Side-chain changes in an antibody Fv against a Geobacteraceae acyl carrier protein

The surface covered by the binder is a mostly helical face of an acyl carrier protein from Geobacteraceae, together with an adjoining loop. Valine, isoleucine and leucine side chains lie there among polar and charged ones.

Target sequence: MNREQISAEFGEILSSLLPGCGPVFGADQHLQRDLGLDSTQFVQLVVACEQRFDLQVSDAEILRLRTVGDCIAYLCRQRGV

Starting Fv: VH: EVQLVQSGAEVKKPGASVKVSCKASGYTFTSSEIHWVRQAPGQGLEWMGRIIIGSGNTNYAQKFQGRVTMTRDTSISTAYMELSRLRSDDTAVYYCARNRLDYWGQGTLVTVSS VL: QSVLTQPPSVSEAPRQRVTISCSGSSSFGDLSPVHWYQQLPGKAPKLLIYYINQRQAGVSDRFSGSKSGTSASLAISGLQSEDEADYYCAAYDLSIDAYVFGGGTKLTVL

Folding the sequences together gives this model.
């Protein structure tokens, strides 16, 4: 899976939580401030990404993932991309 | 499946050190963190620190800075916690736990008595 | 040193429902979503609920989690004598780069 595929898969997950948004998002968009995710939606995003990408995100990393770009970069690092 | 198996109980005198081991199996050890949590008799859980297995990077609770050392040996999938300059109030069960504390070792009783 | 507050004990009759609260001293802005652990007498803690309301594999659906404001709750329905244990909430606090535990709640099934 390459960076472009990871970005597309992430965008699909995020847009499923935010009706009327996406599936293409700007890397600088903040999940809470710009996209309006509440804490429940954020948990749903994390769980969906863990399942889709077959990984477990540490709690420290979860707290550092603030923008769309942060999430995609993290996913790419975990996949060696 | 996922297992964390710890070394056996220890009895120590004040001023000594103890090193507890935690052998992991059933998952990719190098992609994980190991946390150490202790519990004094009749008390709650107290986080001591963690080691990121891949990098060896550690972070310790302030209370244990200068007395605790956490290490690992990736060739045998084992994490270690060493606590030095033991006092009687270090008597506790010491646990290792993985990642977001999803799997725990069985615990190691360390008794510090004069 | 814990920023997570739990009642020291709760009790309820068999087959009834009980809730255990976990209150933060501040908003959850610097804390991870809450996790819940069961500790049976003489045993290691066992993860029940992670990320507020996600049930760990193998955990009975009698256990559920929720959050309202700065407070999280663990609910146990259909209480059984085997549920007698200590229950801990936990979260990661990024500001000190550490896990914090609640003080624990002893559940008694009358």
């Amino acid at each position: 899976m390459n960076r472009e595929q990871i970005s597309a898969e992430f965008g699909e997950i995020l847009s499923s939580l935010l009706p009327g948004c996406g599936p293409v998002f700007g890397a600088d968009q903040h999940l809470q401030r710009d996209l309006g995710l509440d804490s429940t939606q954020f948990v749903q995003l994390v769980v969906a990404c863990e399942q889709r990408f077959d990984l477990q995100v540490s709690d420290a990393e979860i707290l550092r993932l603030r923008t769309v770009g942060d999430c995609i970069a993290y996913l790419c690092r975990q996949r060696g991309v | 499946e996922v297992q964390l198996v710890q070394s056996g109980a220890e009895v120590k005198k004040p001023g000594a050190s103890v090193k507890v081991s935690c052998k992991a199996s059933g998952y990719t050890f190098t992609s994980s963190e190991i946390h150490w949590v202790r519990q004094a008799p009749g008390q709650g859980l107290e986080w001591m620190g963690r080691i990121i297995i891949g990098s060896g990077n550690t972070n310790y609770a302030q209370k244990f800075q200068g007395r605790v050392t956490m290490t690992r040996d990736t060739s045998i999938s084992t994490a270690y916690m060493e606590l030095s300059r033991l006092r009687s109030d270090d008597t506790a069960v010491y646990y290792c736990a993985r990642n977001r504390l999803d799997y725990w070792g069985q615990g190691t009783l360390v008794t510090v008595s004069s | 040193q814990s920023v997570l507050t739990q009642p020291p004990s709760v009790s309820e009759a068999p087959r009834q429902r009980v809730t255990i609260s976990c209150s933060g001293s501040s908003s959850f802005g610097d804390l991870s979503p809450v996790h819940w652990y069961q500790q049976l007498p003489g045993k290691a803690p066992k993860l029940l609920i992670y990320y507020i309301n996600q049930r760990q594999a193998g955990v009975s659906d009698r256990f559920s989690g929720s959050k309202s404001g700065t407070s999280a709750s663990l609910a146990i329905s259909g209480l059984q004598s085997e549920d007698e244990a200590d229950y801990y909430c936990a979260a990661y606090d990024l500001s000190i780069d550490a896990y914090v535990f609640g003080g624990g709640t002893k559940l008694t099934v009358l």

The structures here are computed rather than measured, so every effect on binding is a prediction. Binder residues are labelled heavy or light and numbered sequentially along each chain; all others belong to the target. Each candidate is built from and compared with the incumbent, the best design so far, and its changes are kept only if it improves on it.

The first candidate makes the change light Tyr92→His in CDR-L3, where the tyrosine lies against target Asp59, Ala60 and Leu63. It is predicted to bind far worse. Histidine still meets Asp59 and Ala60 but not Leu63, and the salt bridge from light Asp97 to target Arg64 disappears. The smaller, more polar ring probably covers this patch poorly.

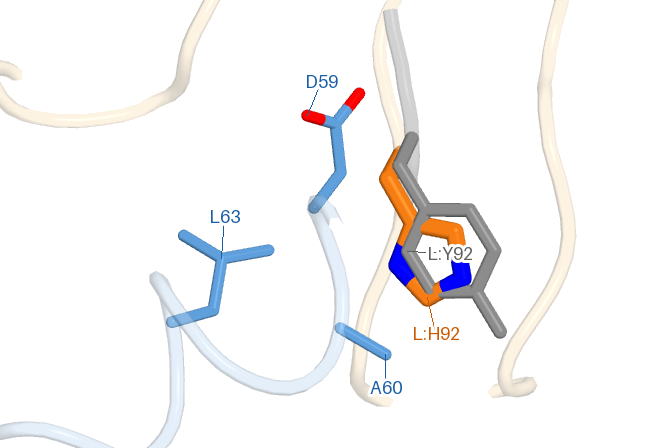
Light Tyr92→His beside target Asp59, Ala60 and Leu63, with the old side chain gray, the new one orange and target residues blue. The close-ups each come from a single predicted structure, whose polar contacts are dashed; the text goes by what most predictions agree on, which may be fewer bonds.

Light Ser32→Asn alters a CDR-L1 residue touching target Asp59 and Leu63. Predicted binding is about the same. Asparagine keeps only Leu63, while light Leu31 reaches target Ser39 and light Tyr51 settles against target Glu50, perhaps an even trade.

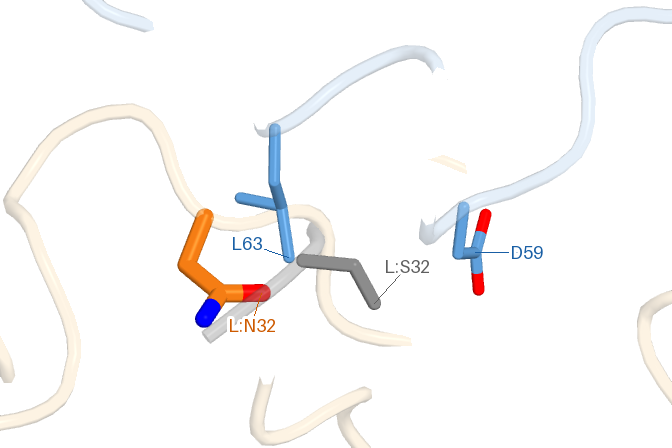
Light Ser32→Asn with target Asp59 and Leu63.

Light Tyr92→Leu puts an aliphatic side chain in place of the ring over target Asp59, Ala60 and Leu63. This candidate is predicted to bind much more weakly. As with histidine, the Leu63 contact and the salt bridge to Arg64 are lost, although light Leu94 gains target Ala60. Hydrophobicity alone appears insufficient here.

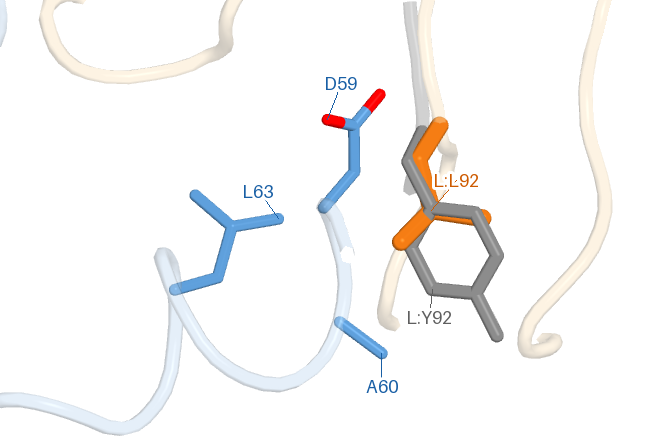
Light Tyr92→Leu with target Asp59, Ala60 and Leu63.

The next candidate pairs light Tyr92→Lys with light Asp97→Tyr, replacing that same ring and the salt-bridge partner of target Arg64. It is predicted to bind far worse. The Fv cannot be placed reliably on the target, so its contacts are unknown. Adding a positive charge and removing a negative one near Arg64 is plausibly unfavorable, but neither change is isolated.

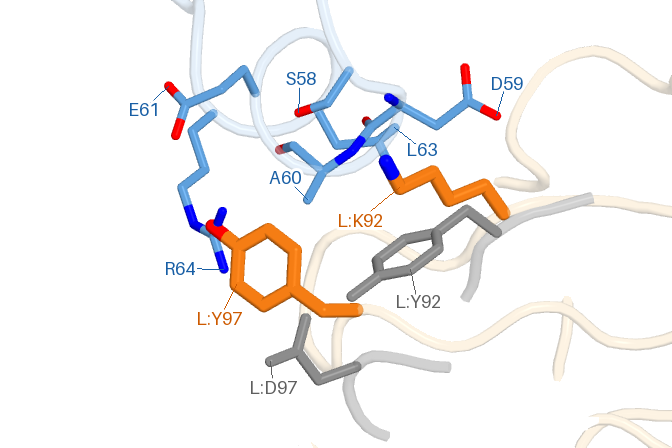
Light Tyr92→Lys and light Asp97→Tyr, overlaid on the incumbent's pose, near target Asp59, Ala60, Leu63 and Arg64.

Light Ile52→Trp and light Tyr99→Ile come together. The CDR-L2 isoleucine only grazes target Val43, whereas the CDR-L3 tyrosine rests on target Asp59 and hydrogen-bonds to it. The pair is predicted to bind about as well as the incumbent. Tryptophan covers Ser39 and Val43, and light His35 closes against Asp59, but light Ile99 makes no lasting contact and light Leu94 leaves Arg64. Gains and losses may cancel.

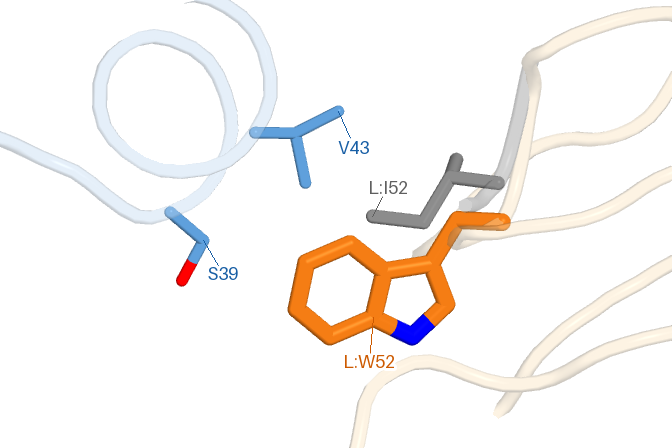
Light Ile52→Trp with target Ser39 and Val43.

In CDR-H3, heavy Arg100→Thr replaces a residue that forms a salt bridge with target Glu50 and leans on Gln56. The candidate is predicted to bind more weakly. Threonine hydrogen-bonds to Gln56, and light His35 and light Tyr51 add some packing, but this apparently fails to repay the loss of the salt bridges to Glu50 and, elsewhere, Arg64.

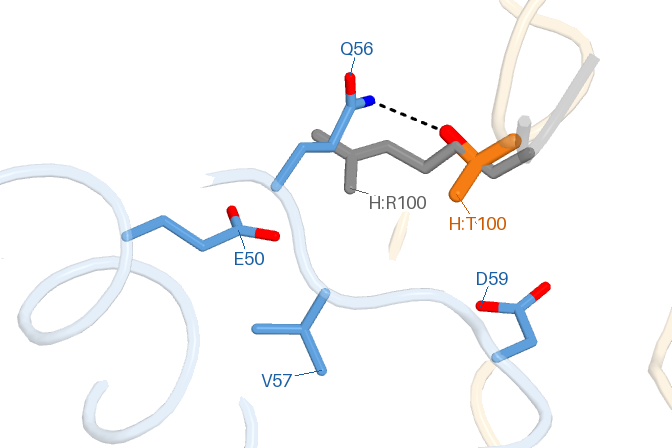
Heavy Arg100→Thr with target Glu50, Gln56, Val57 and Asp59.

Light Pro33→Ala and light Leu94→Met alter a CDR-L1 contact with target Val43 and a CDR-L3 contact with Leu63 and Arg64. The result is predicted to bind worse. Alanine has no stable partner, methionine holds only Leu63, and light Asp97 loses its bridge to Arg64. Reduced packing is a likely cause, and either change could be responsible.

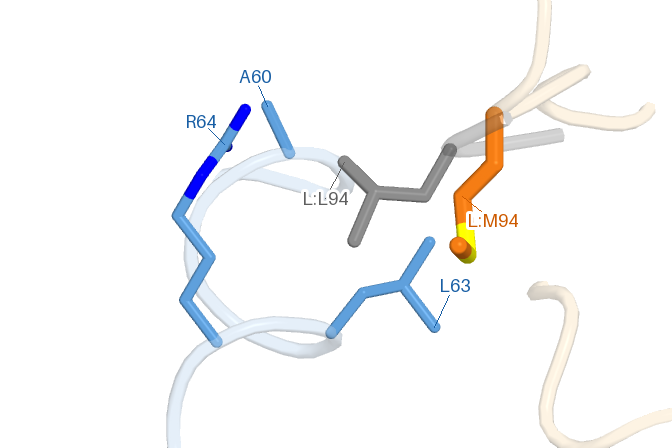
Light Leu94→Met with target Ala60, Leu63 and Arg64.

Heavy Arg98→Glu, at a CDR-H3 position without a steady target partner, accompanies heavy Arg100→Val, at the position engaging Glu50 and Gln56. This candidate is predicted to bind more weakly. Glutamate just brushes Gln56, valine sits against Ser58 and Asp59, and light Phe28 meets target Gln32. The lost Glu50 salt bridge and a more negative loop near acidic target residues may both contribute.

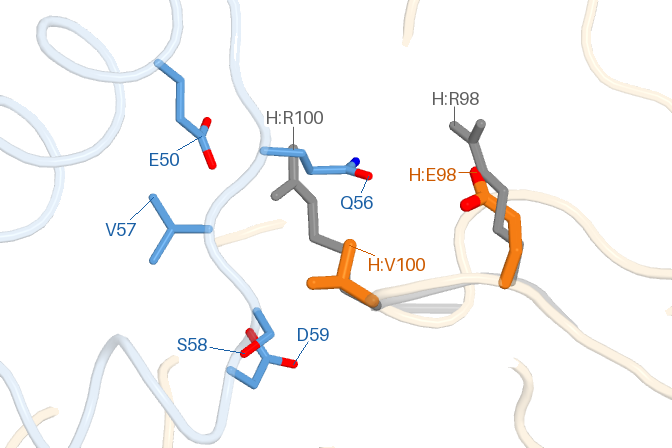
Heavy Arg100→Val and heavy Arg98→Glu with target Glu50, Gln56, Ser58 and Asp59.

Heavy Arg100→Asn, again replacing the partner of Glu50 and Gln56, is combined with light Gln54→Leu, at a CDR-L2 position touching target Val43 and Val47. The candidate is predicted to bind better and becomes the incumbent. Asparagine hydrogen-bonds to the backbone of Val57 and Asp59 and to the Asp59 side chain, while lying against Ser58 and Asp59. The leucine retains only Val43, and light Leu31 gains target Ser39. A short amide seems well suited to the target loop's exposed backbone, though this pair cannot apportion credit.

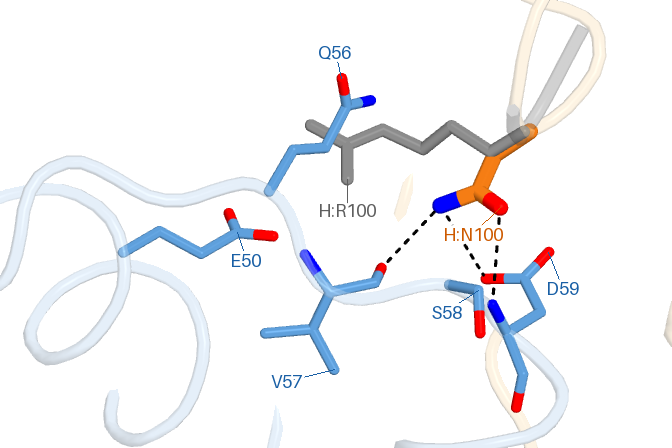
Heavy Arg100→Asn with target Glu50, Gln56, Val57, Ser58 and Asp59.

Heavy Asn100→Arg exchanges the amide bound along target Val57 to Asp59 for the original residue, leaving light Leu54 in place. The reversion is predicted to bind worse. Arginine regains Glu50 and Gln56 and bonds to the Val57 backbone, but gives up Ser58 and Asp59. CDR-L1 also trades target Gln32 and Ser39 for Asp59 and Leu63. This comparison isolates the asparagine, whose fit to the loop seems worth more than the salt bridge.

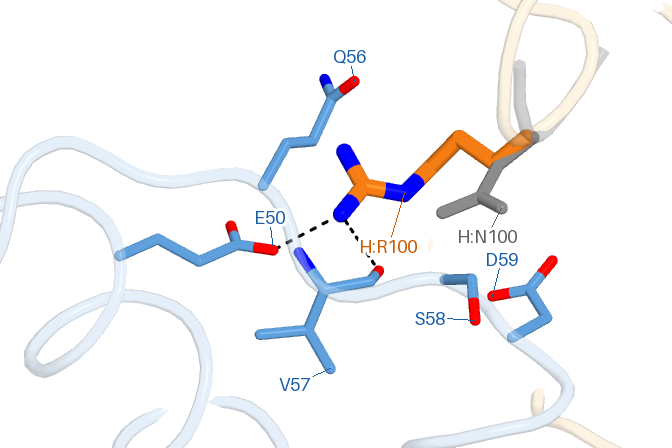
Heavy Asn100→Arg with target Glu50, Gln56, Val57, Ser58 and Asp59.

Heavy Asn99→Leu replaces a CDR-H3 hydrogen-bond partner of target Gln56, and light Pro33→Leu replaces a proline that now rests on Ile62 and Leu63. This candidate is predicted to bind more tightly, and both changes are kept. Heavy Leu99 lies along Gln56 and Ser58, light Leu33 spans Asp59, Ile62 and Leu63, and heavy Asp102 takes over bonding to Gln56. Broader packing from either or both leucines probably outweighs the losses, which include the bond from heavy Asn100 to the Asp59 side chain.

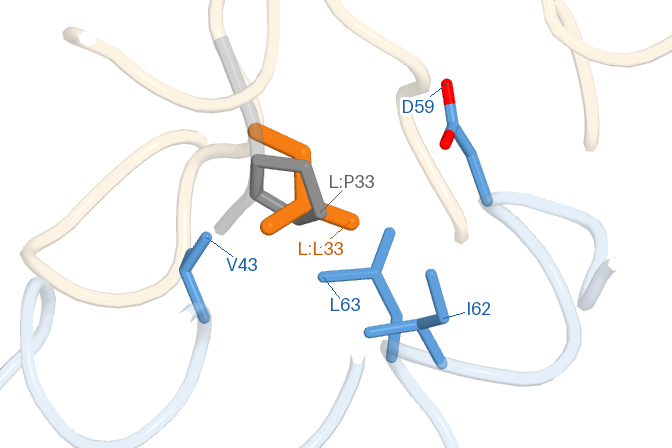
Light Pro33→Leu with target Val43, Asp59, Ile62 and Leu63.

Light Tyr92→Phe removes the hydroxyl from the ring over target Asp59, Ala60 and Leu63. Predicted binding is essentially unchanged, and tyrosine stays. Phenylalanine makes the same contacts, suggesting that the ring does the work.

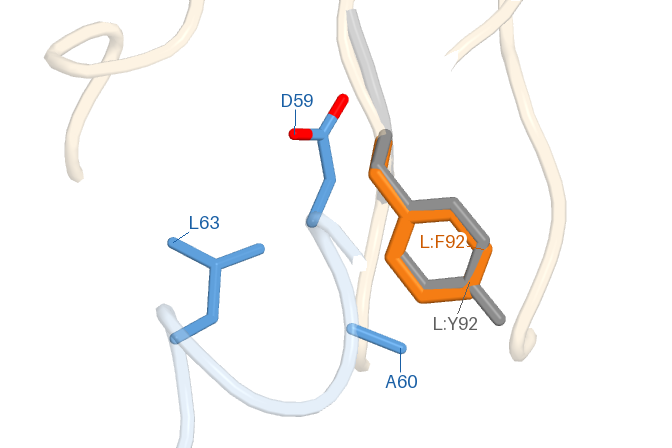
Light Tyr92→Phe with target Asp59, Ala60 and Leu63.

Light Tyr51→Arg alters a CDR-L2 residue that, in the incumbent, touches target Val43, Val47 and Ile62 and hydrogen-bonds to Asp59. The candidate is predicted to bind better and takes over as incumbent. Arginine keeps Val43, forms a salt bridge with Glu50 and bonds to the Val57 backbone, while framework residue light Lys67 bonds to target Ser39. The gain plausibly comes from giving Glu50 the positive partner it has lacked since heavy Arg100 was replaced.

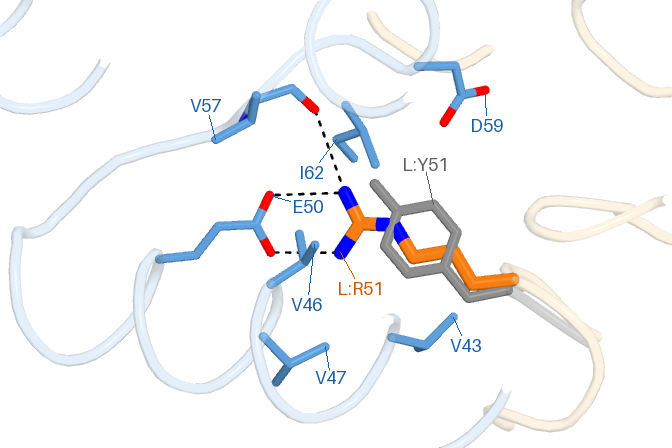
Light Tyr51→Arg with target Val43, Val47, Glu50, Val57, Asp59 and Ile62.

Light Arg51→Tyr reverts the residue engaging target Val43, Glu50 and Val57, alongside light Ile96→Leu at a CDR-L3 position with no regular contact. The pair is predicted to bind more weakly. Tyrosine returns to Val43, Val47 and Ile62 without the polar bonds, and light Leu96 remains unengaged, so the missing arginine is the likelier cause.

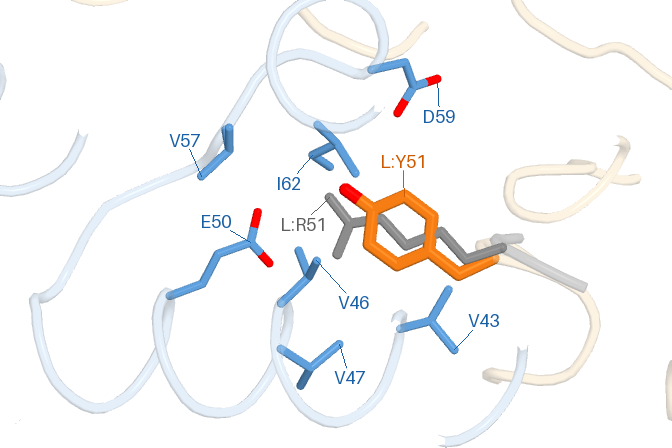
Light Arg51→Tyr with target Val43, Val47, Glu50, Val57 and Ile62.

Heavy Asn100→Ser shortens the residue bonded to the backbone of target Val57 and Asp59, while light Ser32→Lys lengthens one that now skims Ser39 and Val43. The candidate is predicted to bind about equally well. Serine hardly reaches Asp59 and light Arg51 loses its backbone bond, but lysine hydrogen-bonds to target Gln32 and lies against Phe42. These new contacts may offset a loss at the loop.

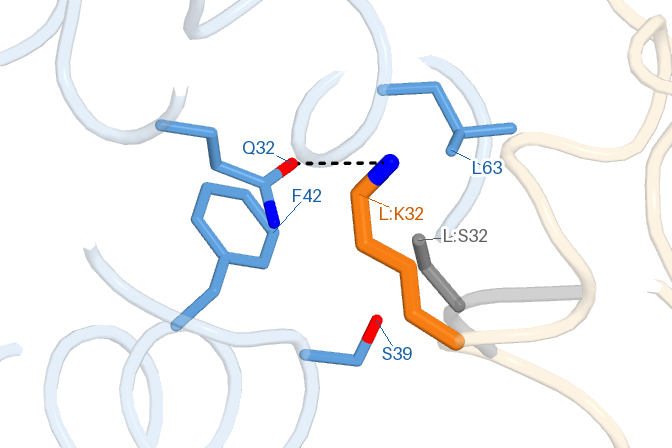
Light Ser32→Lys with target Gln32, Ser39, Phe42 and Leu63.

Light Asp97→Glu extends the acid paired with target Arg64. Predicted binding stays level. The salt bridge persists, so charge appears to matter more than exact length.

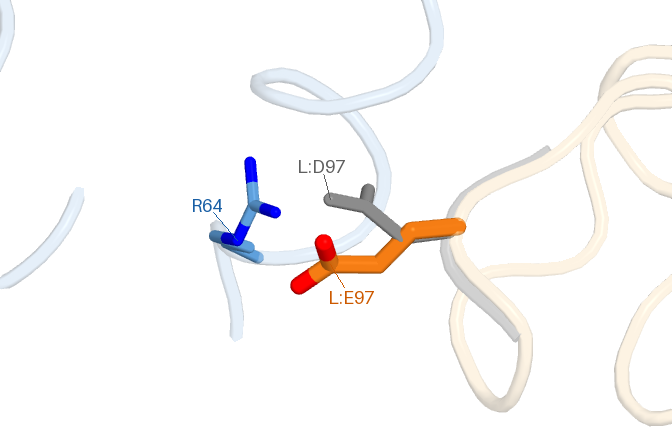
Light Asp97→Glu with target Arg64.

Light Tyr92→Trp enlarges the ring covering target Asp59, Ala60 and Leu63. It is predicted to bind much like the incumbent. Tryptophan touches the same residues, suggesting that extra bulk adds little once a ring reaches Leu63.

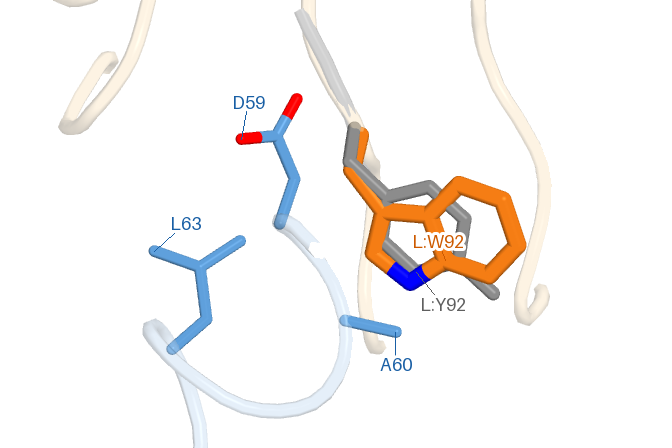
Light Tyr92→Trp with target Asp59, Ala60 and Leu63.

The best design overall carries heavy Asn99→Leu, heavy Arg100→Asn, light Pro33→Leu, light Tyr51→Arg and light Gln54→Leu. It is predicted to bind far better than the starting Fv, and its interface is modelled with confidence.

Final Fv: VH: EVQLVQSGAEVKKPGASVKVSCKASGYTFTSSEIHWVRQAPGQGLEWMGRIIIGSGNTNYAQKFQGRVTMTRDTSISTAYMELSRLRSDDTAVYYCARLNLDYWGQGTLVTVSS VL: QSVLTQPPSVSEAPRQRVTISCSGSSSFGDLSLVHWYQQLPGKAPKLLIYRINLRQAGVSDRFSGSKSGTSASLAISGLQSEDEADYYCAAYDLSIDAYVFGGGTKLTVL

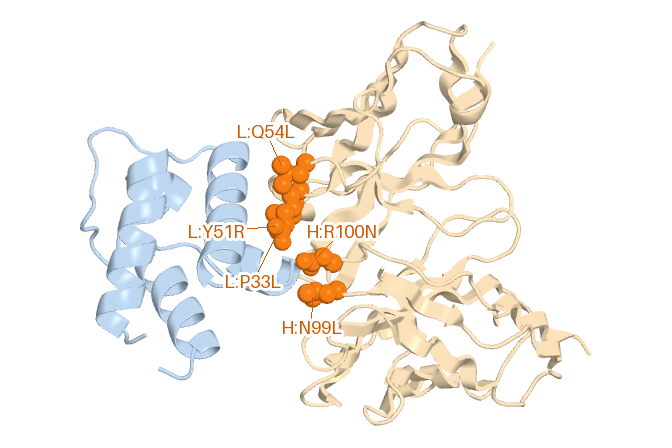
The final complex, with the target pale blue, the binder pale orange and side chains that differ from the start as orange spheres.

The predictions favor a binder that covers target Gln56 to Leu63 and pairs with the charges on either side. Light position 92 needs a large aromatic ring reaching Leu63, with tyrosine, phenylalanine and tryptophan about equivalent. Arginine is favored at light 51, facing target Glu50, and either acid serves at light 97, facing target Arg64. Asparagine at heavy 100 suits the loop backbone, although serine is tolerated alongside light Lys32. Leucines at heavy 99 and light 33 are favored as a pair, while light His35 and light Tyr99 supply hydrogen bonds to target Asp59. Light Leu54 has no demonstrated benefit of its own.

The predictions disfavor histidine or leucine at light 92 and threonine at heavy 100. Lysine at light 92, tyrosine at light 97, alanine at light 33, methionine at light 94, glutamate at heavy 98 and valine at heavy 100 also warrant caution, though each is tested only with another change.